# Substitutions in a nanobody against a Leifsonia sigma factor domain protein

The target was the RNA polymerase sigma factor 70 region 4 type 2 domain-containing protein from an unclassified Leifsonia.

Target sequence: MDTVDKLTVRKAFATLPDRWRTVLWYSEVEGMGATEIAGKLDITPAAAAMLTYRARQGLRRAWHAAASD

Starting nanobody, numbered sequentially along the chain: QVQLQESGGGVVGPGGSLRLACAFSGRTASRYDVAWFRQTPGEERDFVAAIFAWNGNTSYGDFVEGRFTITRDNAKNTVNLQMNFLKPEDTADYYCAAYPEDYDSDDYAYWGQGTQVTVSS

Computed backbone of the complex, before any changes:
């Protein structure tokens, strides 16, 4: 049963900055690539790619912290 | 303030290797997410590689797969890009960028001046 894991992911996501939560929603839920995200945020595709990578690392860091509780 | 200086660019034949360095001054490199980008004239900047402060994990652009390696050298306070099996299409200006750890720093990074890599026969 993965109920605890789902709660931990929700806790971790809630701790992220709005901009990181937004880009993760676009990339992971809506399946957007860097070019599409760039258009949504009015930034370059390279900036969108790095923002997405940083947001993913941020979620992993927050997940690790929440899982250790 | 952090200042970044790239070095290690030059001219090399196809299949050759170069090692780029991004030297930090004023701050410790290990406290930043650091990325390499490249740009050819008339084109947008491409993402090459990144190393993340939190866990040392790395990410690479799809065109890199297996040929380049990003590493951090804490003793020299540099972030390095080892580039192997270079192709003419790798010819570009290469830039390093450092992103502060704060969560809202996506709007600014500190940039170096760039170093030119030329791969020619």
């Amino acid at each position: 049963m993965d109920t605890v894991d789902k709660l931990t992911v929700r806790k971790a996501f809630a701790t992220l900055p709005d901009r990181w939560r937004t880009v993760l929603w676009y990339s992971e839920v809506e399946g957007m690539g860097a070019t599409e995200i760039a258009g949504k945020l009015d930034i370059t595709p390279a900036a969108a790619a790095m923002l997405t990578y940083r947001a993913r690392q941020g979620l992993r860091r927050a997940w690790h912290a929440a899982a250790s509780d | 303030q952090v200042q970044l200086q790239e070095s290690g660019g030059g001219v090399v034949g196809p299949g050759g290797s170069l090692r780029l360095a991004c030297a930090f001054s004023g701050r410790t490199a290990s406290r930043y997410d650091v990325a390499w980008f490249r740009q050819t004239p008339g084109e947008e900047r491409d993402f090459v590689a990144a190393i993340f402060a939190w866990n040392g994990n790395t990410s690479y652009g799809d065109f890199v797969e297996g040929r380049f390696t990003i590493t951090r050298d804490n003793a020299k306070n540099t972030v390095n890009l080892q580039m192997n099996f270079l192709k003419p299409e790798d010819t570009a200006d290469y830039y390093c960028a450092a992103y502060p750890e704060d969560y809202d720093s996506d709007d600014y990074a500190y940039w170096g001046q760039g170093t030119q890599v030329t791969v020619s026969s």

All structures and binding changes described here were predicted by a computational model, not measured.

## CDR2, CDR3 and the target helix bearing Met50 and Tyr53

The first step combined Phe52Gly in the binder's CDR2 with Tyr99Trp in CDR3. Phe52 had rested against target Tyr53, Arg54 and Gln57, and Tyr99 against target Met50 and Arg54. Predicted affinity came out about level, so the starting design was kept. Trp99 retained the tyrosine's partners, while binder Gly52 and Asn57 formed backbone hydrogen bonds with target Tyr53, perhaps offsetting the missing ring.

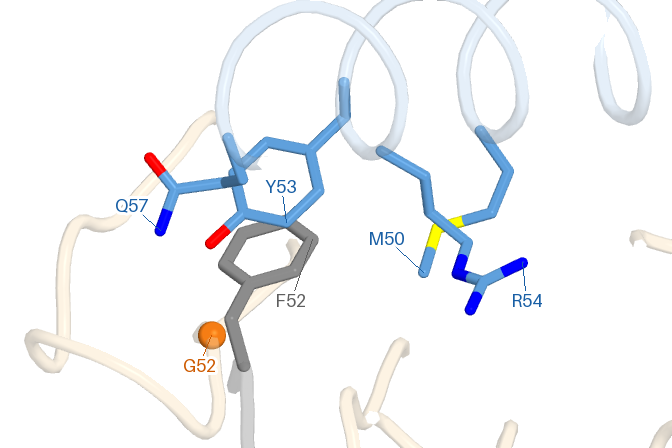
Phe52Gly, with the old side chain in gray, the new residue in orange and target Met50, Tyr53, Arg54 and Gln57 in blue. Throughout, dashed lines are the polar contacts of just the one model drawn; a bond that most other predictions lack is treated as absent in the text.

Next came Ser59Val, Asp102Glu and Ser105Gly. Ser59 had lain against target Tyr53, Asp102 had grazed target Arg54, and Ser105 had no steady partner. The model placed this variant above the starting design, and all three substitutions were carried forward. Val59 stayed on Tyr53, and binder Phe37 gained contact with target Met50. Valine's nonpolar surface may have suited the aromatic ring, though no substitution could be credited alone.

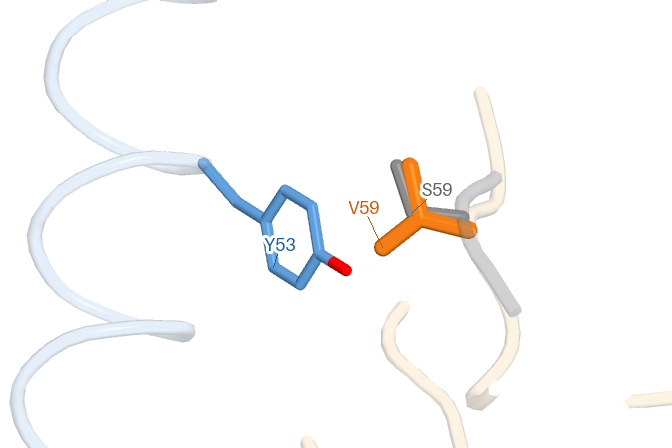
Ser59Val beside target Tyr53.

Val59Ala and Gly105Val then changed the valine on target Tyr53 and the glycine that brushed target Arg19. This mutant was expected to bind less avidly than the best design so far and was dropped. Ala59 still touched Tyr53, and Val105 met target Pro17 and Arg19, with a backbone hydrogen bond to the latter. The added contacts may not have repaid a smaller side chain at 59 or a less flexible CDR3.

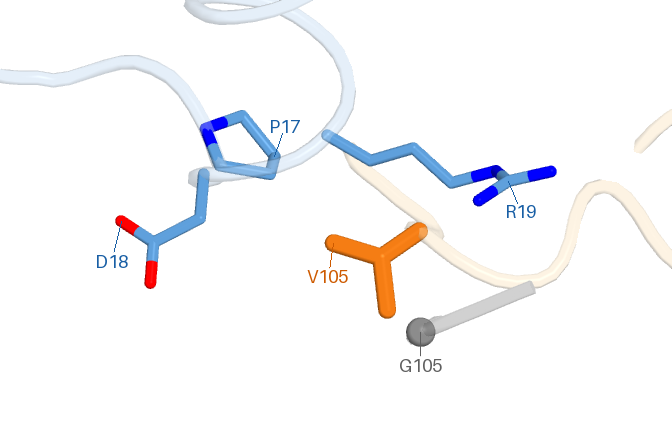
Gly105Val with target Pro17, Asp18 and Arg19.

Ala35Ile enlarged a CDR1 residue that sat against target Met50. Its predicted effect was to weaken binding greatly, so alanine stayed. The model found no reliable bound arrangement, possibly because a branched side chain did not fit where a methyl group had.

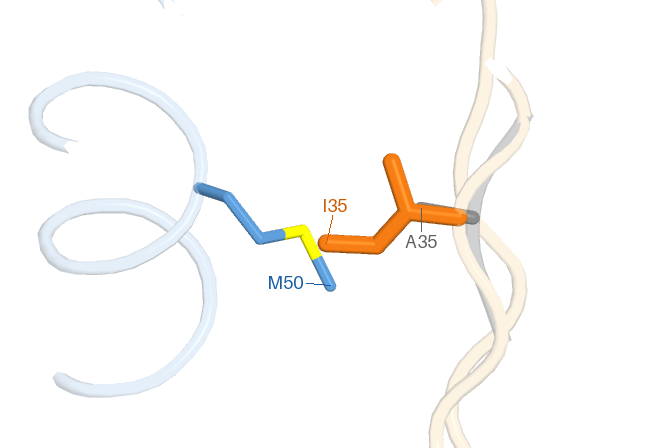
Ala35Ile overlaid on the earlier design's pose, with target Met50.

## Around target Gln57, Arg60 and Arg54

Asn55Ser and Asn57Asp were made together in CDR2. Asn55 had hydrogen-bonded to target Gln57, while Asn57 had only skimmed target Gln57 and Arg60. In the calculation the pair helped binding, and both were kept. Ser55 and Asp57 each hydrogen-bonded to Gln57, and Asp57 formed a salt bridge with Arg60. That charge pairing was a plausible source of the gain, although the serine's share was not separated.

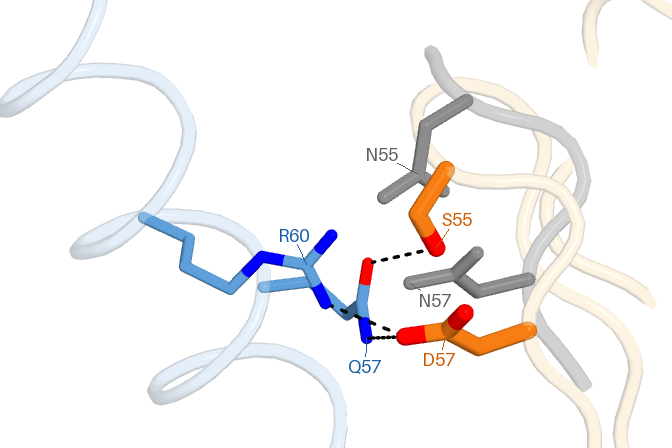
Asn55Ser and Asn57Asp with target Gln57 and Arg60.

The following step joined Ala35Met, Tyr99Glu and Asp104Trp. Ala35 and Tyr99 had both contacted target Met50, Tyr99 also reaching target Arg54, while Asp104 had no lasting contact. The result was a large loss of predicted affinity, and the set was discarded. No trustworthy complex emerged, but crowding at 35 or a charge beside the nonpolar methionine could have contributed.

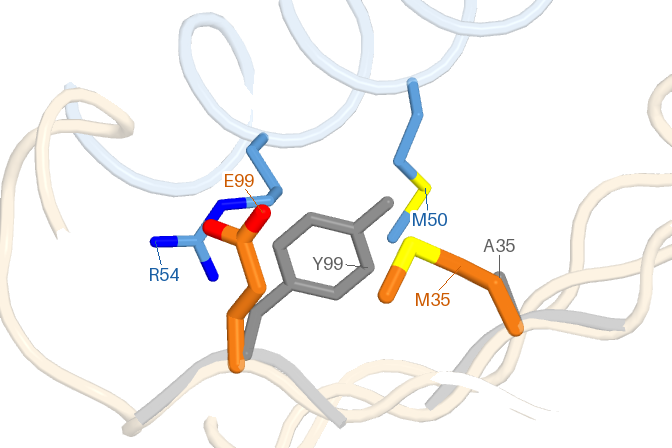
Tyr99Glu and Ala35Met overlaid on the earlier pose, with target Met50 and Arg54.

Asp33Glu, Phe52Tyr and Tyr99Thr changed a residue in each CDR. Asp33 had formed a salt bridge with target Arg54, Phe52 had spanned target Met50, Tyr53, Arg54 and Gln57, and Tyr99 had covered Met50 and Arg54. The prediction put the variant far below the best design so far, which was retained. It could not be placed with confidence, perhaps because so many neighbors of Arg54 changed shape at once.

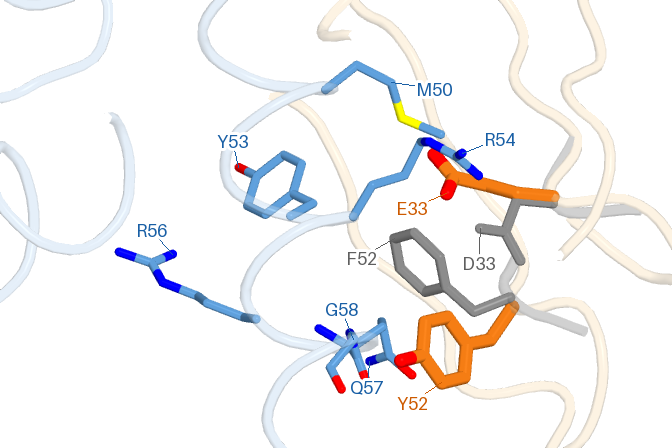
Phe52Tyr and Asp33Glu overlaid on the earlier pose, with target residues including Met50, Tyr53, Arg54 and Gln57.

Tyr99His and Gly105Glu replaced the ring on target Met50 and Arg54 and the glycine near target Arg19. The mutant was expected to bind far less avidly and was set aside. Its binding mode was uncertain; the smaller, more polar histidine may have covered Met50 poorly, or the loop may have needed its glycine.

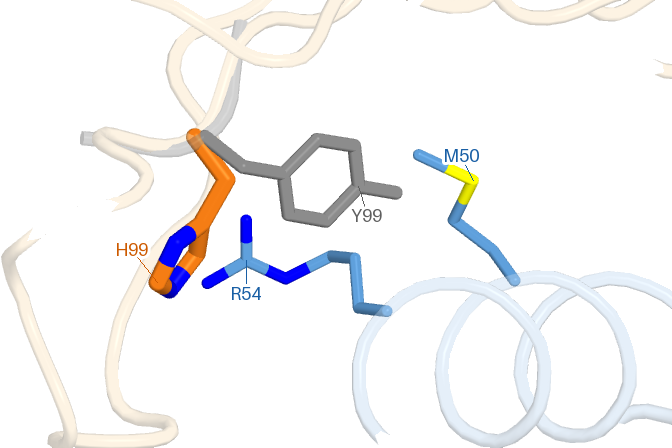
Tyr99His overlaid on the earlier pose, with target Met50 and Arg54.

Pro100Ala replaced a CDR3 proline that by then only grazed target Arg54. Its computed effect was to strengthen binding, and it joined the best design so far. Ala100 itself hardly touched Arg54, but binder Asp104 gained a salt bridge to that arginine, while binder Asp107 lost its own, along with its packing against target Leu51. Removing proline's backbone restraint probably let the loop settle differently.

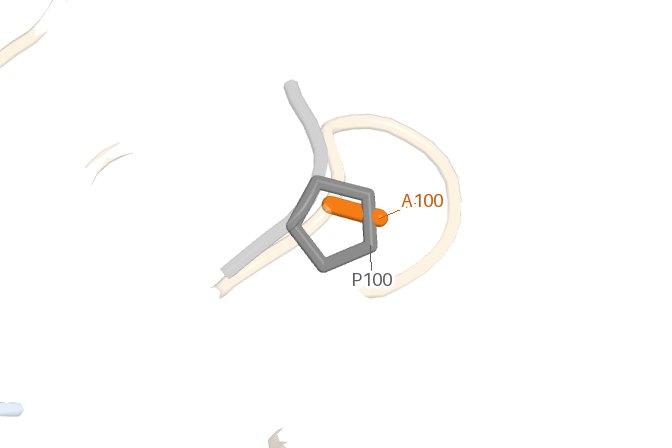
Pro100Ala, with no target residue close enough to be drawn.

Phe52Ile, Asp104Ser and Asp107Glu followed. Phe52 had lain along the target helix from Met50 to Gln57, and Asp104 had touched target Trp20 and paired with target Arg54 and Arg61. Asp107 had brushed target Ile43, Ala47 and Leu51. The combination badly hurt modelled binding and was not adopted. With no dependable structure to inspect, the lost ring and the lost charge were both possible causes.

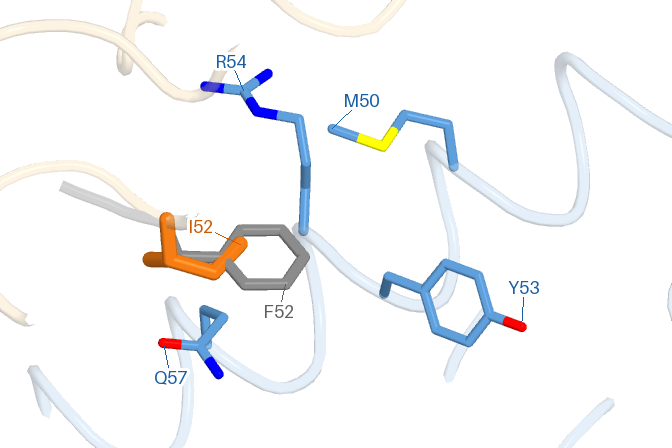
Phe52Ile overlaid on the earlier pose, with target Met50, Tyr53, Arg54 and Gln57.

Asp33His, made alone, exchanged the CDR1 acid paired with target Arg54. Predicted affinity fell steeply, and aspartate remained. The model settled on no clear complex. A bulkier, largely neutral histidine presumably could not replace the salt bridge.

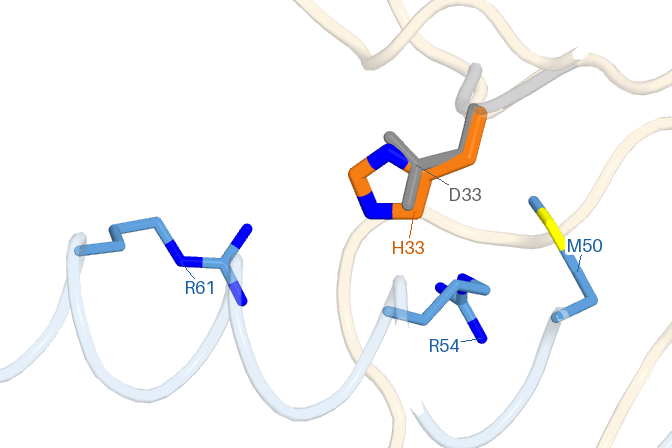
Asp33His overlaid on the earlier pose, with target Met50, Arg54 and Arg61.

## The aromatic residues of CDR2

Trp54Phe was paired with Gly105Lys. Trp54 had lain across target Arg60, Arg61 and His64, and Gly105 had lightly touched target Pro17, Arg19, Trp20 and Leu51. The model ranked the pair far below the best design so far, and neither was kept. Phe54 held Arg61 and His64 but not Arg60, Lys105 only grazed Arg19, and binder Asp104 lost target Trp20 and Arg54. Both the smaller ring and a positive charge near arginine may have been costly.

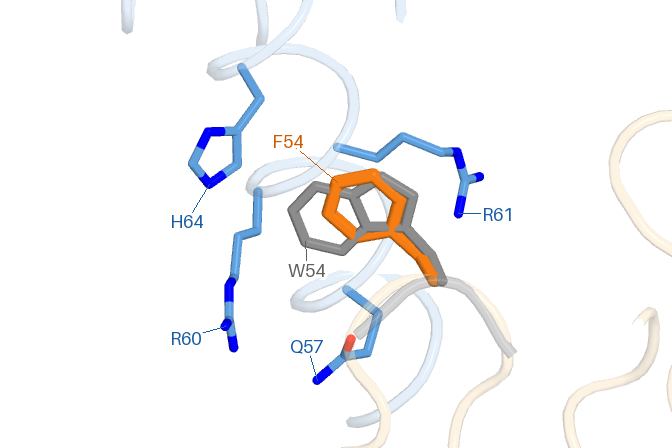
Trp54Phe with target Gln57, Arg60, Arg61 and His64.

Phe52Leu changed only the side chain contacting target Met50, Tyr53, Arg54 and Gln57. This mutant was predicted to bind much less avidly, so phenylalanine stayed. No reliable placement was found. Since glycine had been tolerated alongside Tyr99Trp in the starting design, the trouble may have been leucine's branched shape as much as the absence of a ring.

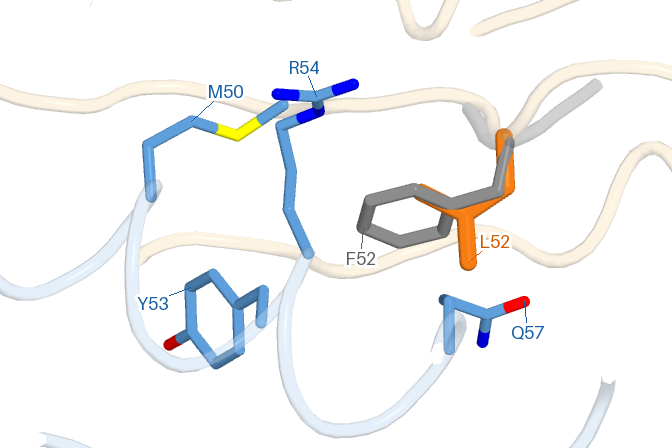
Phe52Leu overlaid on the earlier pose, with target Met50, Tyr53, Arg54 and Gln57.

The next step repeated Phe52Leu at that same patch and added Tyr103Phe, at a residue in faint contact with target Arg54. The modelled effect was again to weaken binding sharply, and the pair was rejected. The complex remained uncertain, and removing the hydroxyl at 103 evidently did not rescue the leucine.

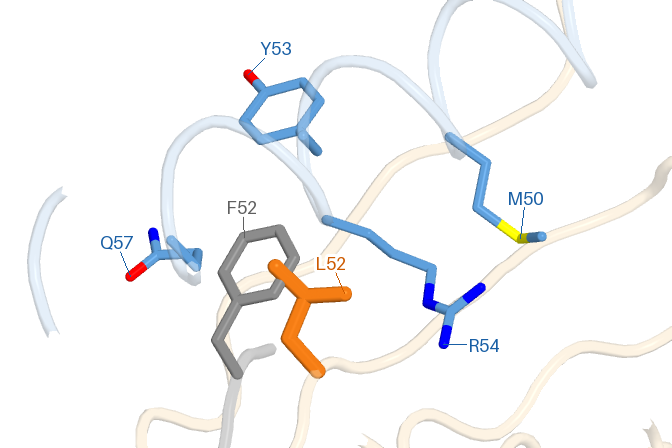
Phe52Leu with target Met50, Tyr53, Arg54 and Gln57.

## The flanks at target Arg19 and Gln57

Asp104Ile and Asp106Trp made two CDR3 acids hydrophobic. Asp104 had engaged target Trp20, Arg54 and Arg61, whereas Asp106 had only skimmed target Arg19, Trp20, Leu51 and Arg54. The pair hurt computed binding and was dropped. Trp106 settled against Arg19 and Leu51 and made a backbone hydrogen bond with Arg54, but Ile104 found no steady partner. The new packing apparently did not make up for the salt bridges.

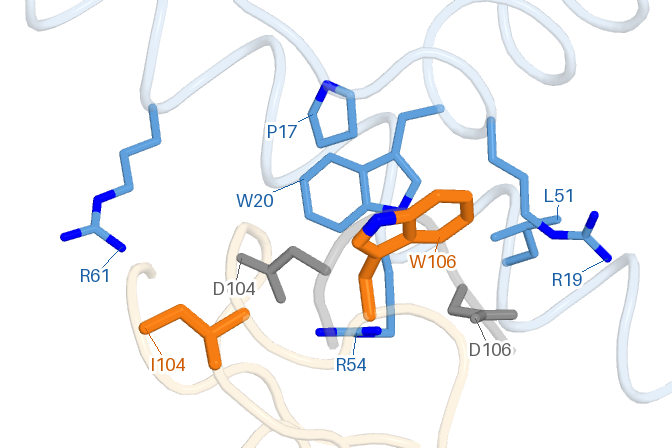
Asp106Trp and Asp104Ile with target Pro17, Arg19, Trp20, Leu51, Arg54 and Arg61.

Gly105His and Asp107Glu altered residues with only glancing contacts, around target Arg19 and Ala47 respectively. The outcome was a loss of predicted affinity, and neither was carried forward. His105 made no stable contact, Glu107 just reached Arg19, and binder Asp104 lost target Trp20 and Arg54. The substitutions may therefore have acted indirectly, by shifting the loop.

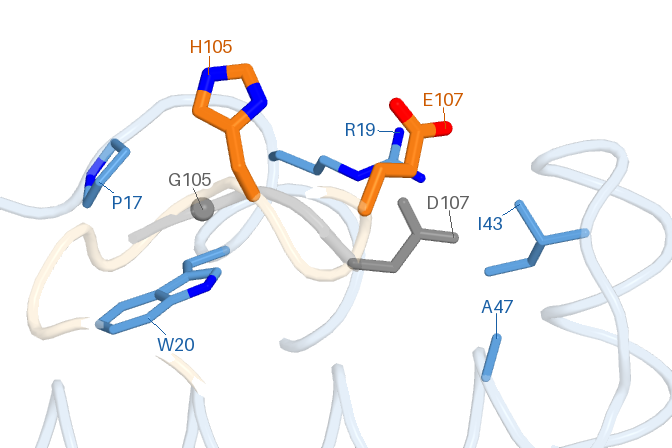
Asp107Glu and Gly105His with target Pro17, Arg19, Trp20, Ile43 and Ala47.

Phe52Leu was then combined with Ser55Ala, replacing the ring on the target's Met50 to Gln57 stretch and the serine hydrogen-bonded to Gln57. The calculation placed this variant far below the best design so far, and it was discarded. It gave no convincing complex. Leucine alone had done the same, so the cost of losing the serine hydroxyl could not be judged.

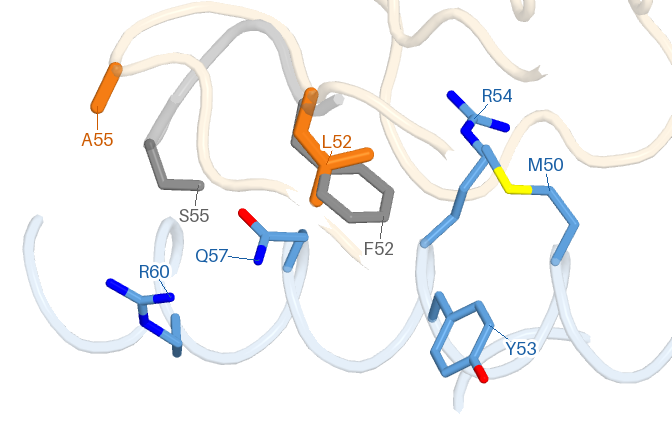
Phe52Leu and Ser55Ala overlaid on the earlier pose, with target Met50, Tyr53, Arg54, Gln57 and Arg60.

Ser55Thr and Gly105Pro changed that same partner of target Gln57 and the glycine near target Arg19 and Trp20. The mutant was expected to bind less avidly and was not kept. Thr55 preserved the hydrogen bond and added packing against Gln57, while Pro105 only brushed Arg19. However, binder Phe52 lost target Met50 and Arg54, and binder Asp104 lost Trp20, suggesting that the extra methyl group or the stiffer loop had displaced other contacts.

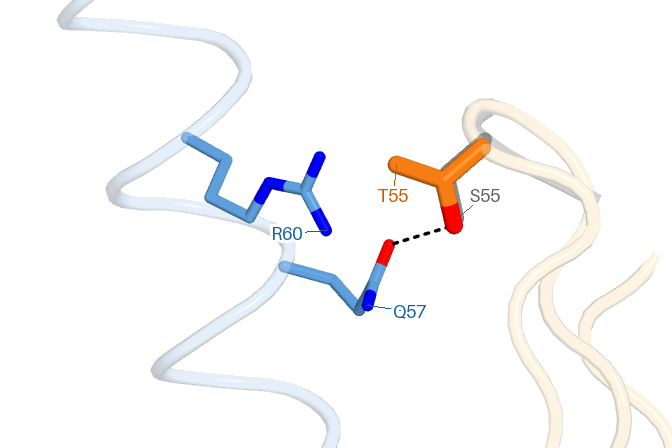
Ser55Thr with target Gln57 and Arg60.

Asp106Phe replaced an acid in light contact with target Arg19, Trp20, Leu51 and Arg54. It hurt predicted binding, and aspartate was retained. Phe106 found no lasting partner, and binder Asp104 again lost Trp20 and Arg54, while binder Asp107 returned to Leu51 and Arg54. This looked like a reversal of the rearrangement that had accompanied Pro100Ala.

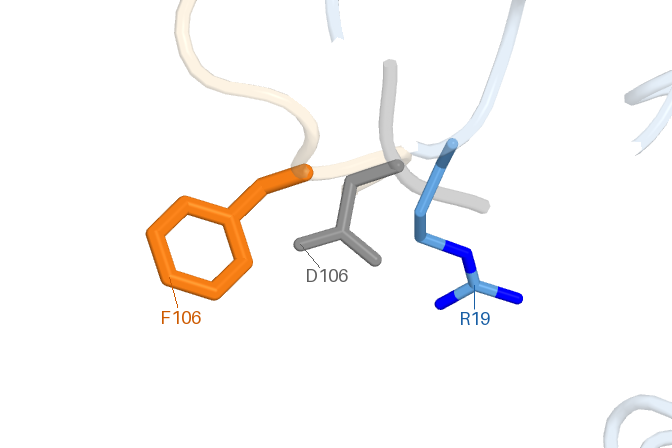
Asp106Phe with target Arg19.

## The whole interface

The best design overall carried Asn55Ser, Asn57Asp, Ser59Val, Pro100Ala, Asp102Glu and Ser105Gly. It was predicted to bind far better than the starting nanobody, through a confidently modelled interface.

Final sequence: QVQLQESGGGVVGPGGSLRLACAFSGRTASRYDVAWFRQTPGEERDFVAAIFAWSGDTVYGDFVEGRFTITRDNAKNTVNLQMNFLKPEDTADYYCAAYAEEYDGDDYAYWGQGTQVTVSS

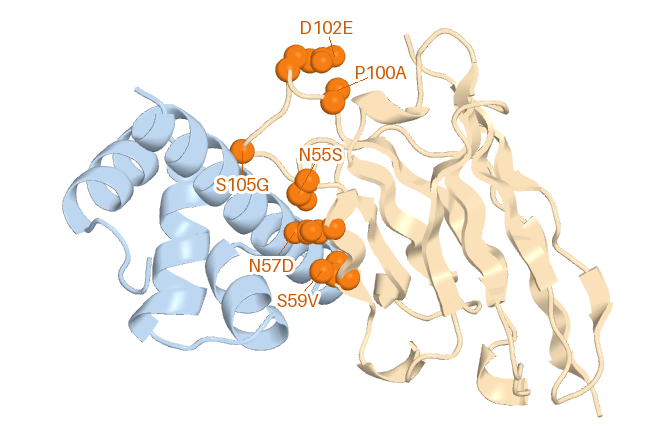
The final complex, with the target in pale blue, the binder in pale orange and side chains that differ from the start as orange spheres.

The predictions favored a binder that met this target's arginines with acids: Asp33 on target Arg54, Asp57 on Arg60, and Asp104 on Arg54 and Arg61. They also favored close nonpolar packing over target Ala46, Met50 and Tyr53, supplied by binder Phe37, Phe47, Phe52, Val59 and Tyr99, with small alanines at 35 and 50. Binder Trp54 laid a broad ring over target Arg60, Arg61 and His64, and the small, polar Ser55 hydrogen-bonded to target Gln57. In CDR3, the preferred loop had Ala100, Gly105 and Asp106, which seemed to matter more for positioning Asp104 than for their own contacts.

The clearest substitutions to avoid, each tested alone, were isoleucine at binder position 35, histidine at 33, leucine at 52 and phenylalanine at 106. Every variant that replaced Gly105 or Asp104 also lost predicted affinity, though always alongside other substitutions. Extra packing near target Arg19 brought no predicted gain in the variants where Asp104's contacts were disturbed.